Client: What surface does the binder cover on this target, a DUF402 domain-containing protein from Arsenicicoccus?

Consultant: A patch of strands, loops and helices, mixing exposed hydrophobic side chains with charged ones.

Client: The target sequence is MRGGETVAIRFSKWDASPHWAYDGCYLGADEFGHWVRVPVGARIARPGQAFDNEHESVVCLPVETGHVITTNAAPHKIRHYVDVTTAPMWRRVEGVATVAMVDLDLDVVERRTGRTYIDDEDEFADHQVLFGYPPELVTAAEARAHRMLRLVESGAEPFATVAEEWLRRAVAGA

The starting 73-residue minibinder is MLKEELERLQKIASAAFEEMKKEGLTLSELNDILVEEADKSVPESGDEQKTRADFARIHEFVELAVAKDEAKQ

Predicted complex (target, then binder):
Amino acid sequence: MRGGETVAIRFSKWDASPHWAYDGCYLGADEFGHWVRVPVGARIARPGQAFDNEHESVVCLPVETGHVITTNAAPHKIRHYVDVTTAPMWRRVEGVATVAMVDLDLDVVERRTGRTYIDDEDEFADHQVLFGYPPELVTAAEARAHRMLRLVESGAEPFATVAEEWLRRAVAGA
Amino acid sequence: MLKEELERLQKIASAAFEEMKKEGLTLSELNDILVEEADKSVPESGDEQKTRADFARIHEFVELAVAKDEAKQ
């Protein structure tokens, strides 16, 4: 992938139904994964709901681990948003870099105030029944959420500085 | 998802995991192979989204198998 090329980001649910879809601009990679800018005005959509991104964001897409990190520019109330997912899988669709993952419901949220928590535990419980999550998947998703919570709370990278450095670089280079 | 369909994907994942170990593949290399197999399967199935989700589920089941195998060591 080259800096500046379009990246199509595509979430789905465990039953294959579409979830969030949006496009960004490729920034580069580091030890945490691939970084994509999602600018102000980017259309973020799923069946029945759409909005335009109101703040600059960067998205980290790890190579082999099951999560996706979104870091938002101030003054957005959410500083870091971590989706627990299957590992992102990359392909080209008519020349466009496309990354897909399955959303596993649990999220780790760090607010601008520093308040940090796991979100959507009720939805995760409902989807265990609705989608038939096997027990090993449930255990893995919970472990991923708690590991990410610990990393955010402890100020580990990329949450401490790296994500916001990518964000500053993206905005400055625009 | 039907129980039978899930069991089918788990069997495919078990076979993929054993092949990965036999060939010495990384998860990243297996990911690339699964994307290629999905590409081949899309025209036959007629449902691209479902086909790709099935391969993502297979990949996830392989990751779970790797984690379980590593925990025994």

Consultant: All structures and outcomes here come from computation, not from experiment.

Client: What does the replacement Arg52Met do in the binder's third helix?

Consultant: Predicted affinity rises sharply, making this the running best. Arg52 lies near the target's Arg91, positive against positive. Methionine keeps that contact and adds the target's Met89 and Ala100, probably trading repulsion for hydrophobic packing.

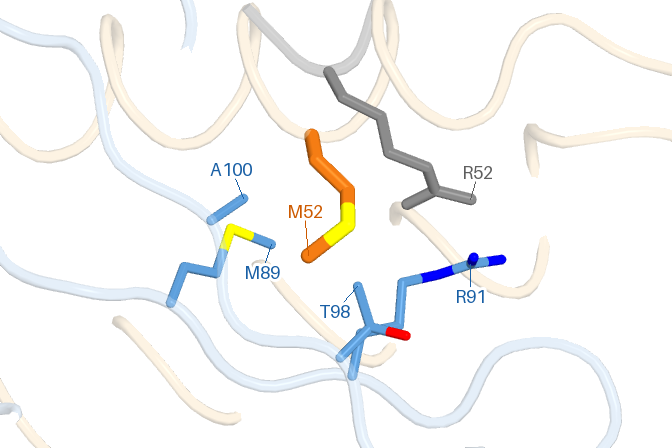
Arg52Met beside the target's Met89, Arg91 and Ala100, with old side chains gray, new ones orange and target residues blue. Throughout, dashed lines are the polar contacts of just the one model drawn; the text goes by what most predictions agree on, which may be fewer bonds.

Client: And Leu6Lys, in the first helix?

Consultant: It ranks lower. Leucine rests against the target's Trp14, whereas lysine only grazes its Pro134. The indole ring seems to prefer a nonpolar neighbor.

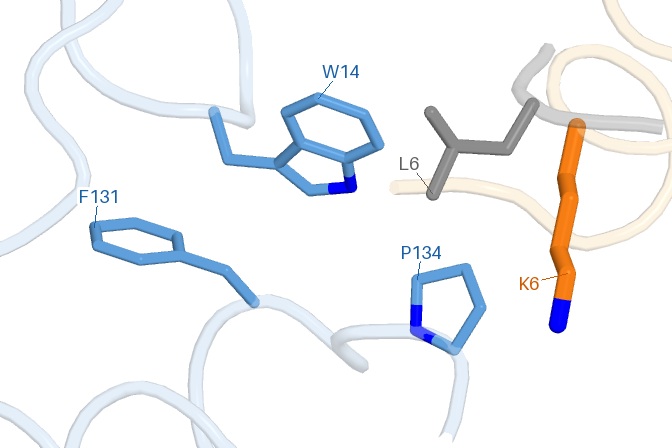
Leu6Lys with the target's Trp14, Phe131 and Pro134.

Client: How does Lys50Trp fare in the third helix?

Consultant: Predicted affinity falls. Contact with the target's Ala16 gives way to a backbone hydrogen bond with its Arg91, and the binder's Gln49 loses its bond to target Ser12. The binder may be sitting differently.

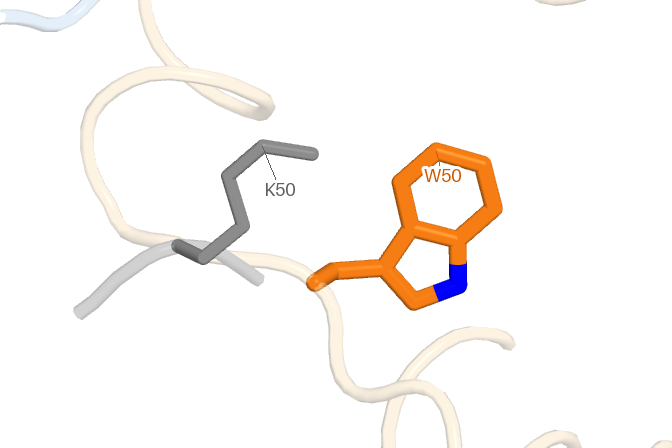
Lys50Trp, with the old binder laid onto the new pose and no target residue close enough to draw.

Client: What about Ala56Arg, Glu60Gln and Leu64Lys together?

Consultant: That candidate ranks far lower, with no reliable placement on the target. In the running best, Ala56 skims the target's Thr86 and Val102, Glu60 pairs with its Arg144, and Leu64 meets its Glu136 and Leu137. Crowding or added positive charge could be responsible, but no replacement is isolated.

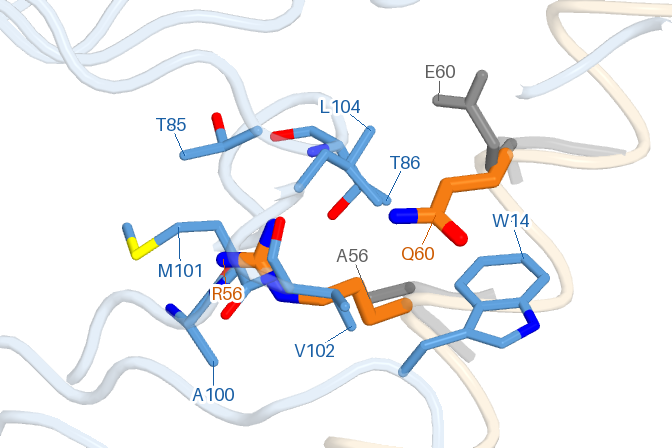
Glu60Gln and Ala56Arg laid onto the earlier design's pose, near the target's Trp14, Thr86 and Val102.

Client: Suppose Asn31Gln, in the second helix, accompanies Glu60Leu?

Consultant: Predicted affinity rises, and both enter the running best. Asn31 hardly reaches the target's Met89; the longer glutamine lies against it and hydrogen-bonds to the backbone of target Pro88. Leu60 gives up the salt bridge to Arg144 but adds Leu104 to its target neighbors Trp14, Thr86 and Leu137. That largely nonpolar setting plausibly suits leucine, though the credit is shared.

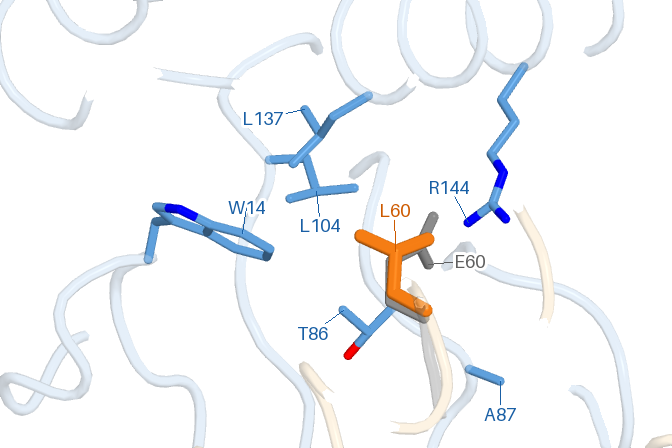
Glu60Leu among the target's Trp14, Thr86, Leu104, Leu137 and Arg144.

Client: Where does Gln49Trp with Glu63Gln land?

Consultant: Lower than the running best. Tryptophan spreads over the target's Arg10, Phe11 and Ala21, but loses glutamine's hydrogen bonds to Ser12 and the Ala16 backbone. Gln63 swaps a salt bridge with target Arg144 for a bond to the backbone of target Glu64. Either change could be costly.

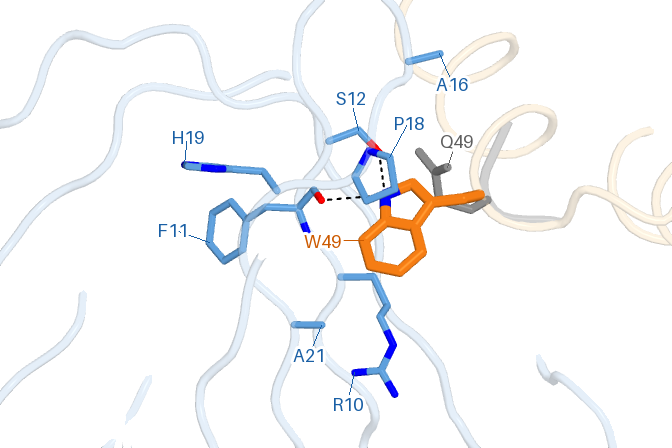
Gln49Trp with the target's Arg10, Phe11, Ser12, Ala16 and Pro18.

Client: And Gln49Trp alone?

Consultant: It also ranks lower. The indole covers more surface and here hydrogen-bonds to the target's Ser12, yet the bond to its Ala16 backbone is gone. More contact does not guarantee a better fit.

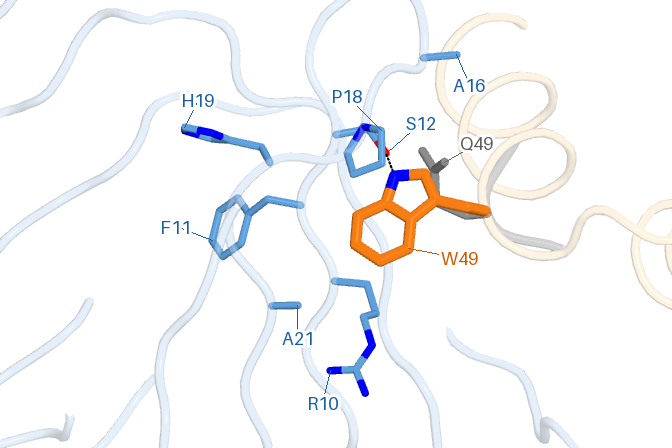
Gln49Trp near the target's Phe11, Ser12, Ala16 and Pro18.

Client: What happens with Leu60Ile and Phe61Trp?

Consultant: Predicted affinity falls. Isoleucine, branching closer to the backbone, no longer reaches the target's Leu104. Trp61 keeps phenylalanine's contact with target Trp14 and adds Pro134. Shape may matter as much as hydrophobicity, but the two effects cannot be separated.

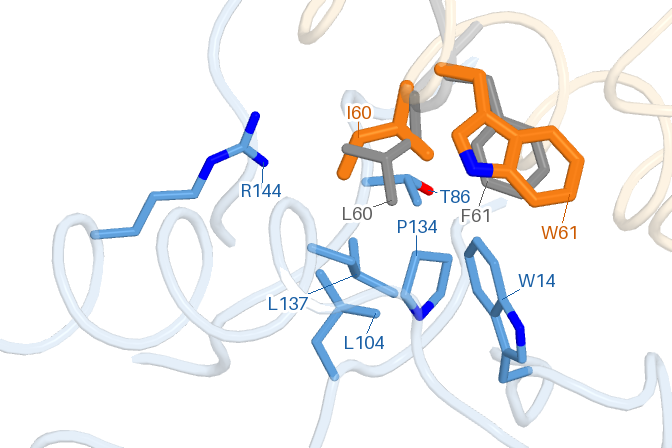
Leu60Ile and Phe61Trp with the target's Trp14, Leu104, Pro134 and Leu137.

Client: How about Met52Arg, His59Phe and Leu60Glu?

Consultant: The candidate ranks far lower, and its binding position is uncertain. It puts charges back where Met52 meets the target's Arg91 and Ala100 and where Leu60 meets its Trp14 and Leu104. That probably hurts, although phenylalanine replacing His59, which just brushes target Ala87, may contribute.

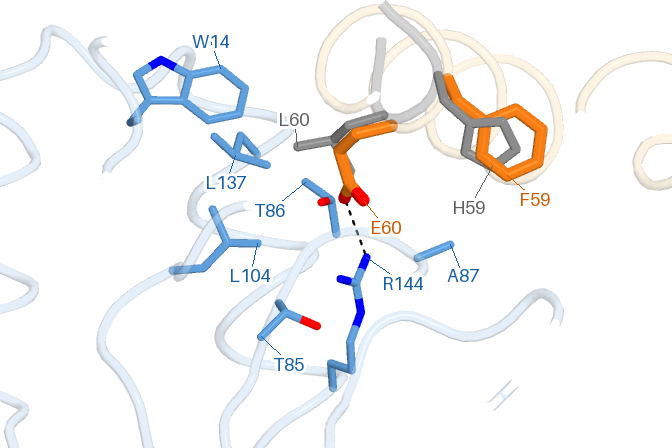
Leu60Glu and His59Phe with the target's Trp14, Thr86, Ala87 and Leu104.

Client: What comes of Leu2Tyr, in the first helix, with Glu48Arg, in the third?

Consultant: Predicted affinity falls. Tyrosine keeps leucine's contacts with the target's Asp15 and Phe131 and adds Leu130. Arg48, however, turns a salt bridge with target Arg91 into a meeting of like charges, the likelier cause.

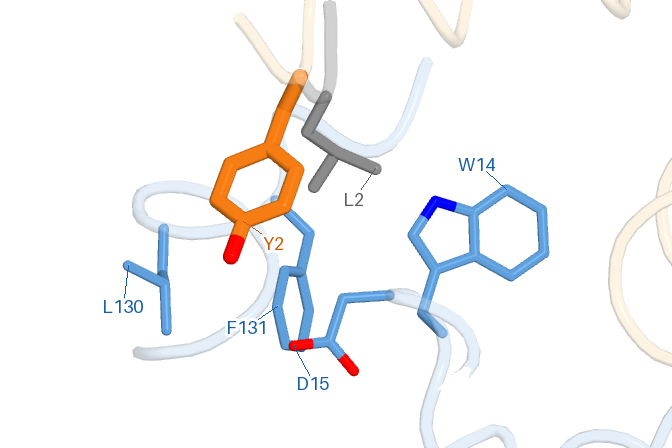
Leu2Tyr beside the target's Asp15, Leu130 and Phe131.

Client: And Gln10Arg in the first helix?

Consultant: Its rank is essentially unchanged, so Gln10 stays. Glutamine scarcely meets the target's Pro134, while arginine leans on it and forms a salt bridge with target Glu136. Water may compete with such a pair, leaving little net gain.

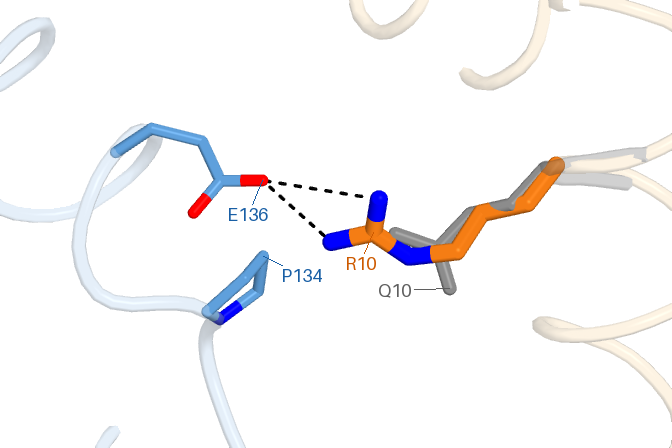
Gln10Arg with the target's Pro134 and Glu136.

Client: What do Gln31Phe, Gln49Phe and Phe55Tyr do together?

Consultant: They rank higher, and all join the running best. Phe31 gives up the bond to target Pro88 but lies across Glu64, Ala87 and Met89. Phe49 exchanges its hydrogen bonds for packing along the target's Phe11, Ser12, Ser17 and Pro18. Tyr55 stays against target Met89. The new rings may fit these surfaces well, though none earns individual credit.

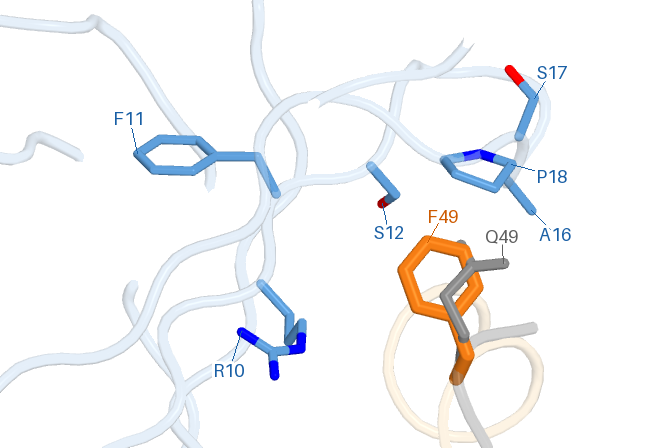
Gln49Phe with the target's Phe11, Ser12, Ser17 and Pro18.

Client: What if Phe31Gln is paired with Leu60Glu?

Consultant: Predicted affinity falls. The bond to the target's Pro88 and the salt bridge to its Arg144 return, but position 31 loses target Glu64 and Ala87, and position 60 loses Leu104. The packing appears to be worth more than those polar links.

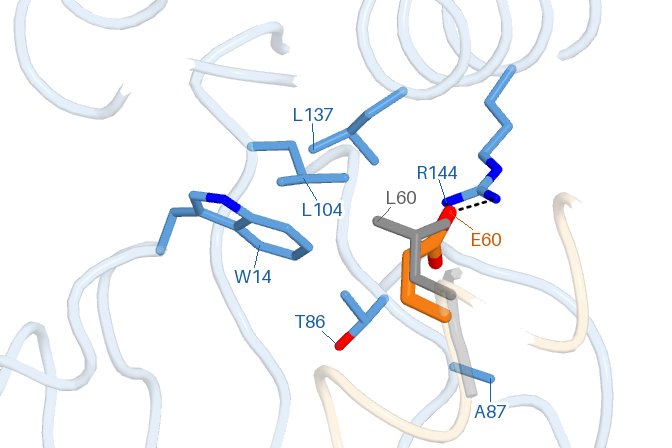
Leu60Glu with the target's Trp14, Leu104, Leu137 and Arg144.

Client: And Ser28Tyr with Asp32Tyr, in the second helix?

Consultant: This ranks far lower, and no dependable complex emerges. Ser28 hydrogen-bonds to the target's Glu64, while Asp32 sits near that same negative charge. Removing the repulsion sounds helpful, but the tyrosines may be too bulky, or the serine's bond may be missed.

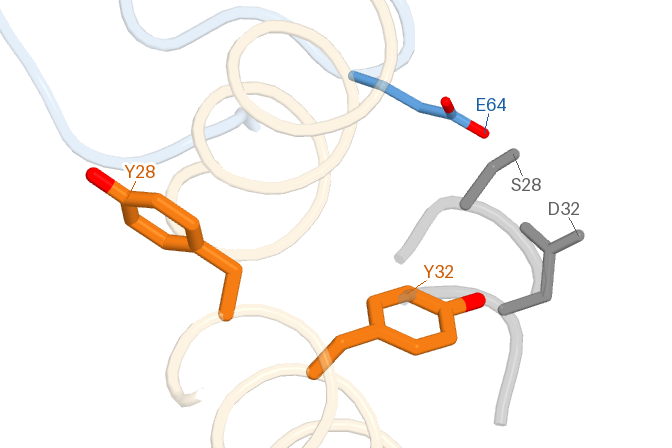
Asp32Tyr and Ser28Tyr laid onto the earlier design's pose, near the target's Glu64.

Client: How does Leu2Met compare?

Consultant: It ranks lower. Both side chains touch the target's Asp15 and Phe131, so the contacts do not explain the difference.

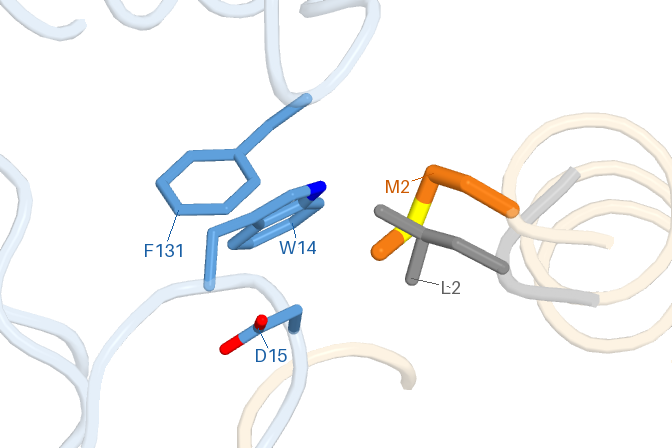
Leu2Met with the target's Trp14, Asp15 and Phe131.

Client: What about Leu2Asn, Ala53Ser and Phe61Trp?

Consultant: Predicted affinity falls steeply. Asn2 makes no lasting contact, abandoning the target's Asp15 and Phe131. Ser53 trades contact with target Ala16 for a hydrogen bond to Ser12, and Trp61 adds target Pro134. The binder's Met52 also loses target Ala100. Lost nonpolar packing is a plausible cause, without a single culprit.

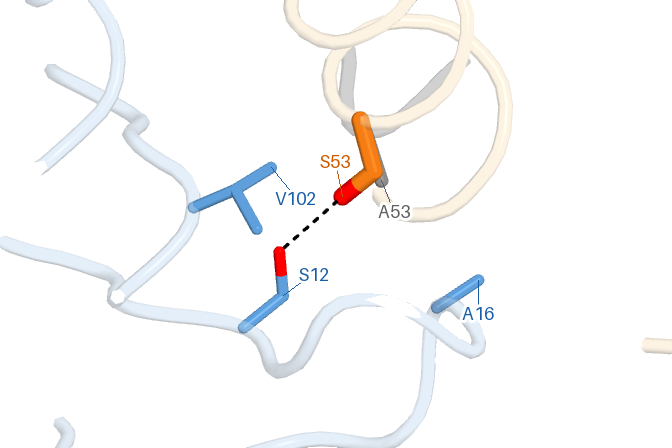
Ala53Ser with the target's Ser12, Ala16 and Val102.

Client: Which design is best overall?

Consultant: The one carrying Asn31Phe, Gln49Phe, Arg52Met, Phe55Tyr and Glu60Leu relative to the start. It ranks far higher than the starting design, with a confidently predicted interface. Its sequence is MLKEELERLQKIASAAFEEMKKEGLTLSELFDILVEEADKSVPESGDEFKTMADYARIHLFVELAVAKDEAKQ

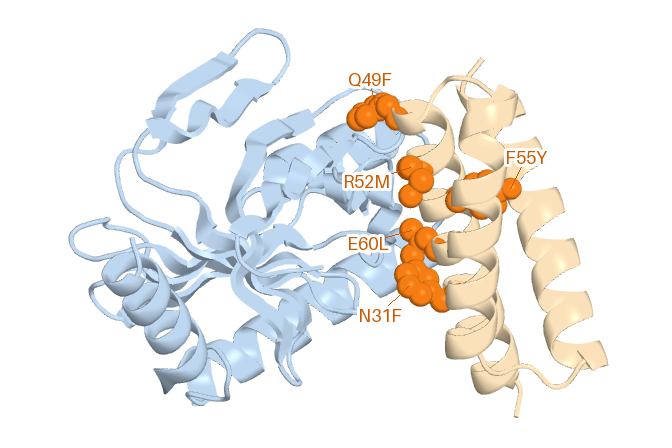
The final complex, target pale blue and binder pale orange, with side chains that differ from the start as orange spheres.

Client: So what does this target want from a binder?

Consultant: The predictions favor nonpolar cover on two patches. Around the target's Met89, Arg91 and Ala100, binder Met52 has the clearest support, with Phe31 and Tyr55 alongside. Around the target's Trp14, they favor leucine at binder positions 6 and 60, Phe61 beside them, and Leu2 against nearby Phe131. Phe49 covers target Pro18, though its support, like that for positions 31, 55 and 60, comes from combined replacements.

The favored design also keeps binder Asp39 and Glu48 paired with target Arg91, binder Glu63 with target Arg144, and a small Ser28 bonded to target Glu64. The predictions argue against positive charge facing Arg91, lysine at 6 and tryptophan at 49 or 50, and more tentatively against glutamate at 60 and bulky residues at 28, 32 or 56.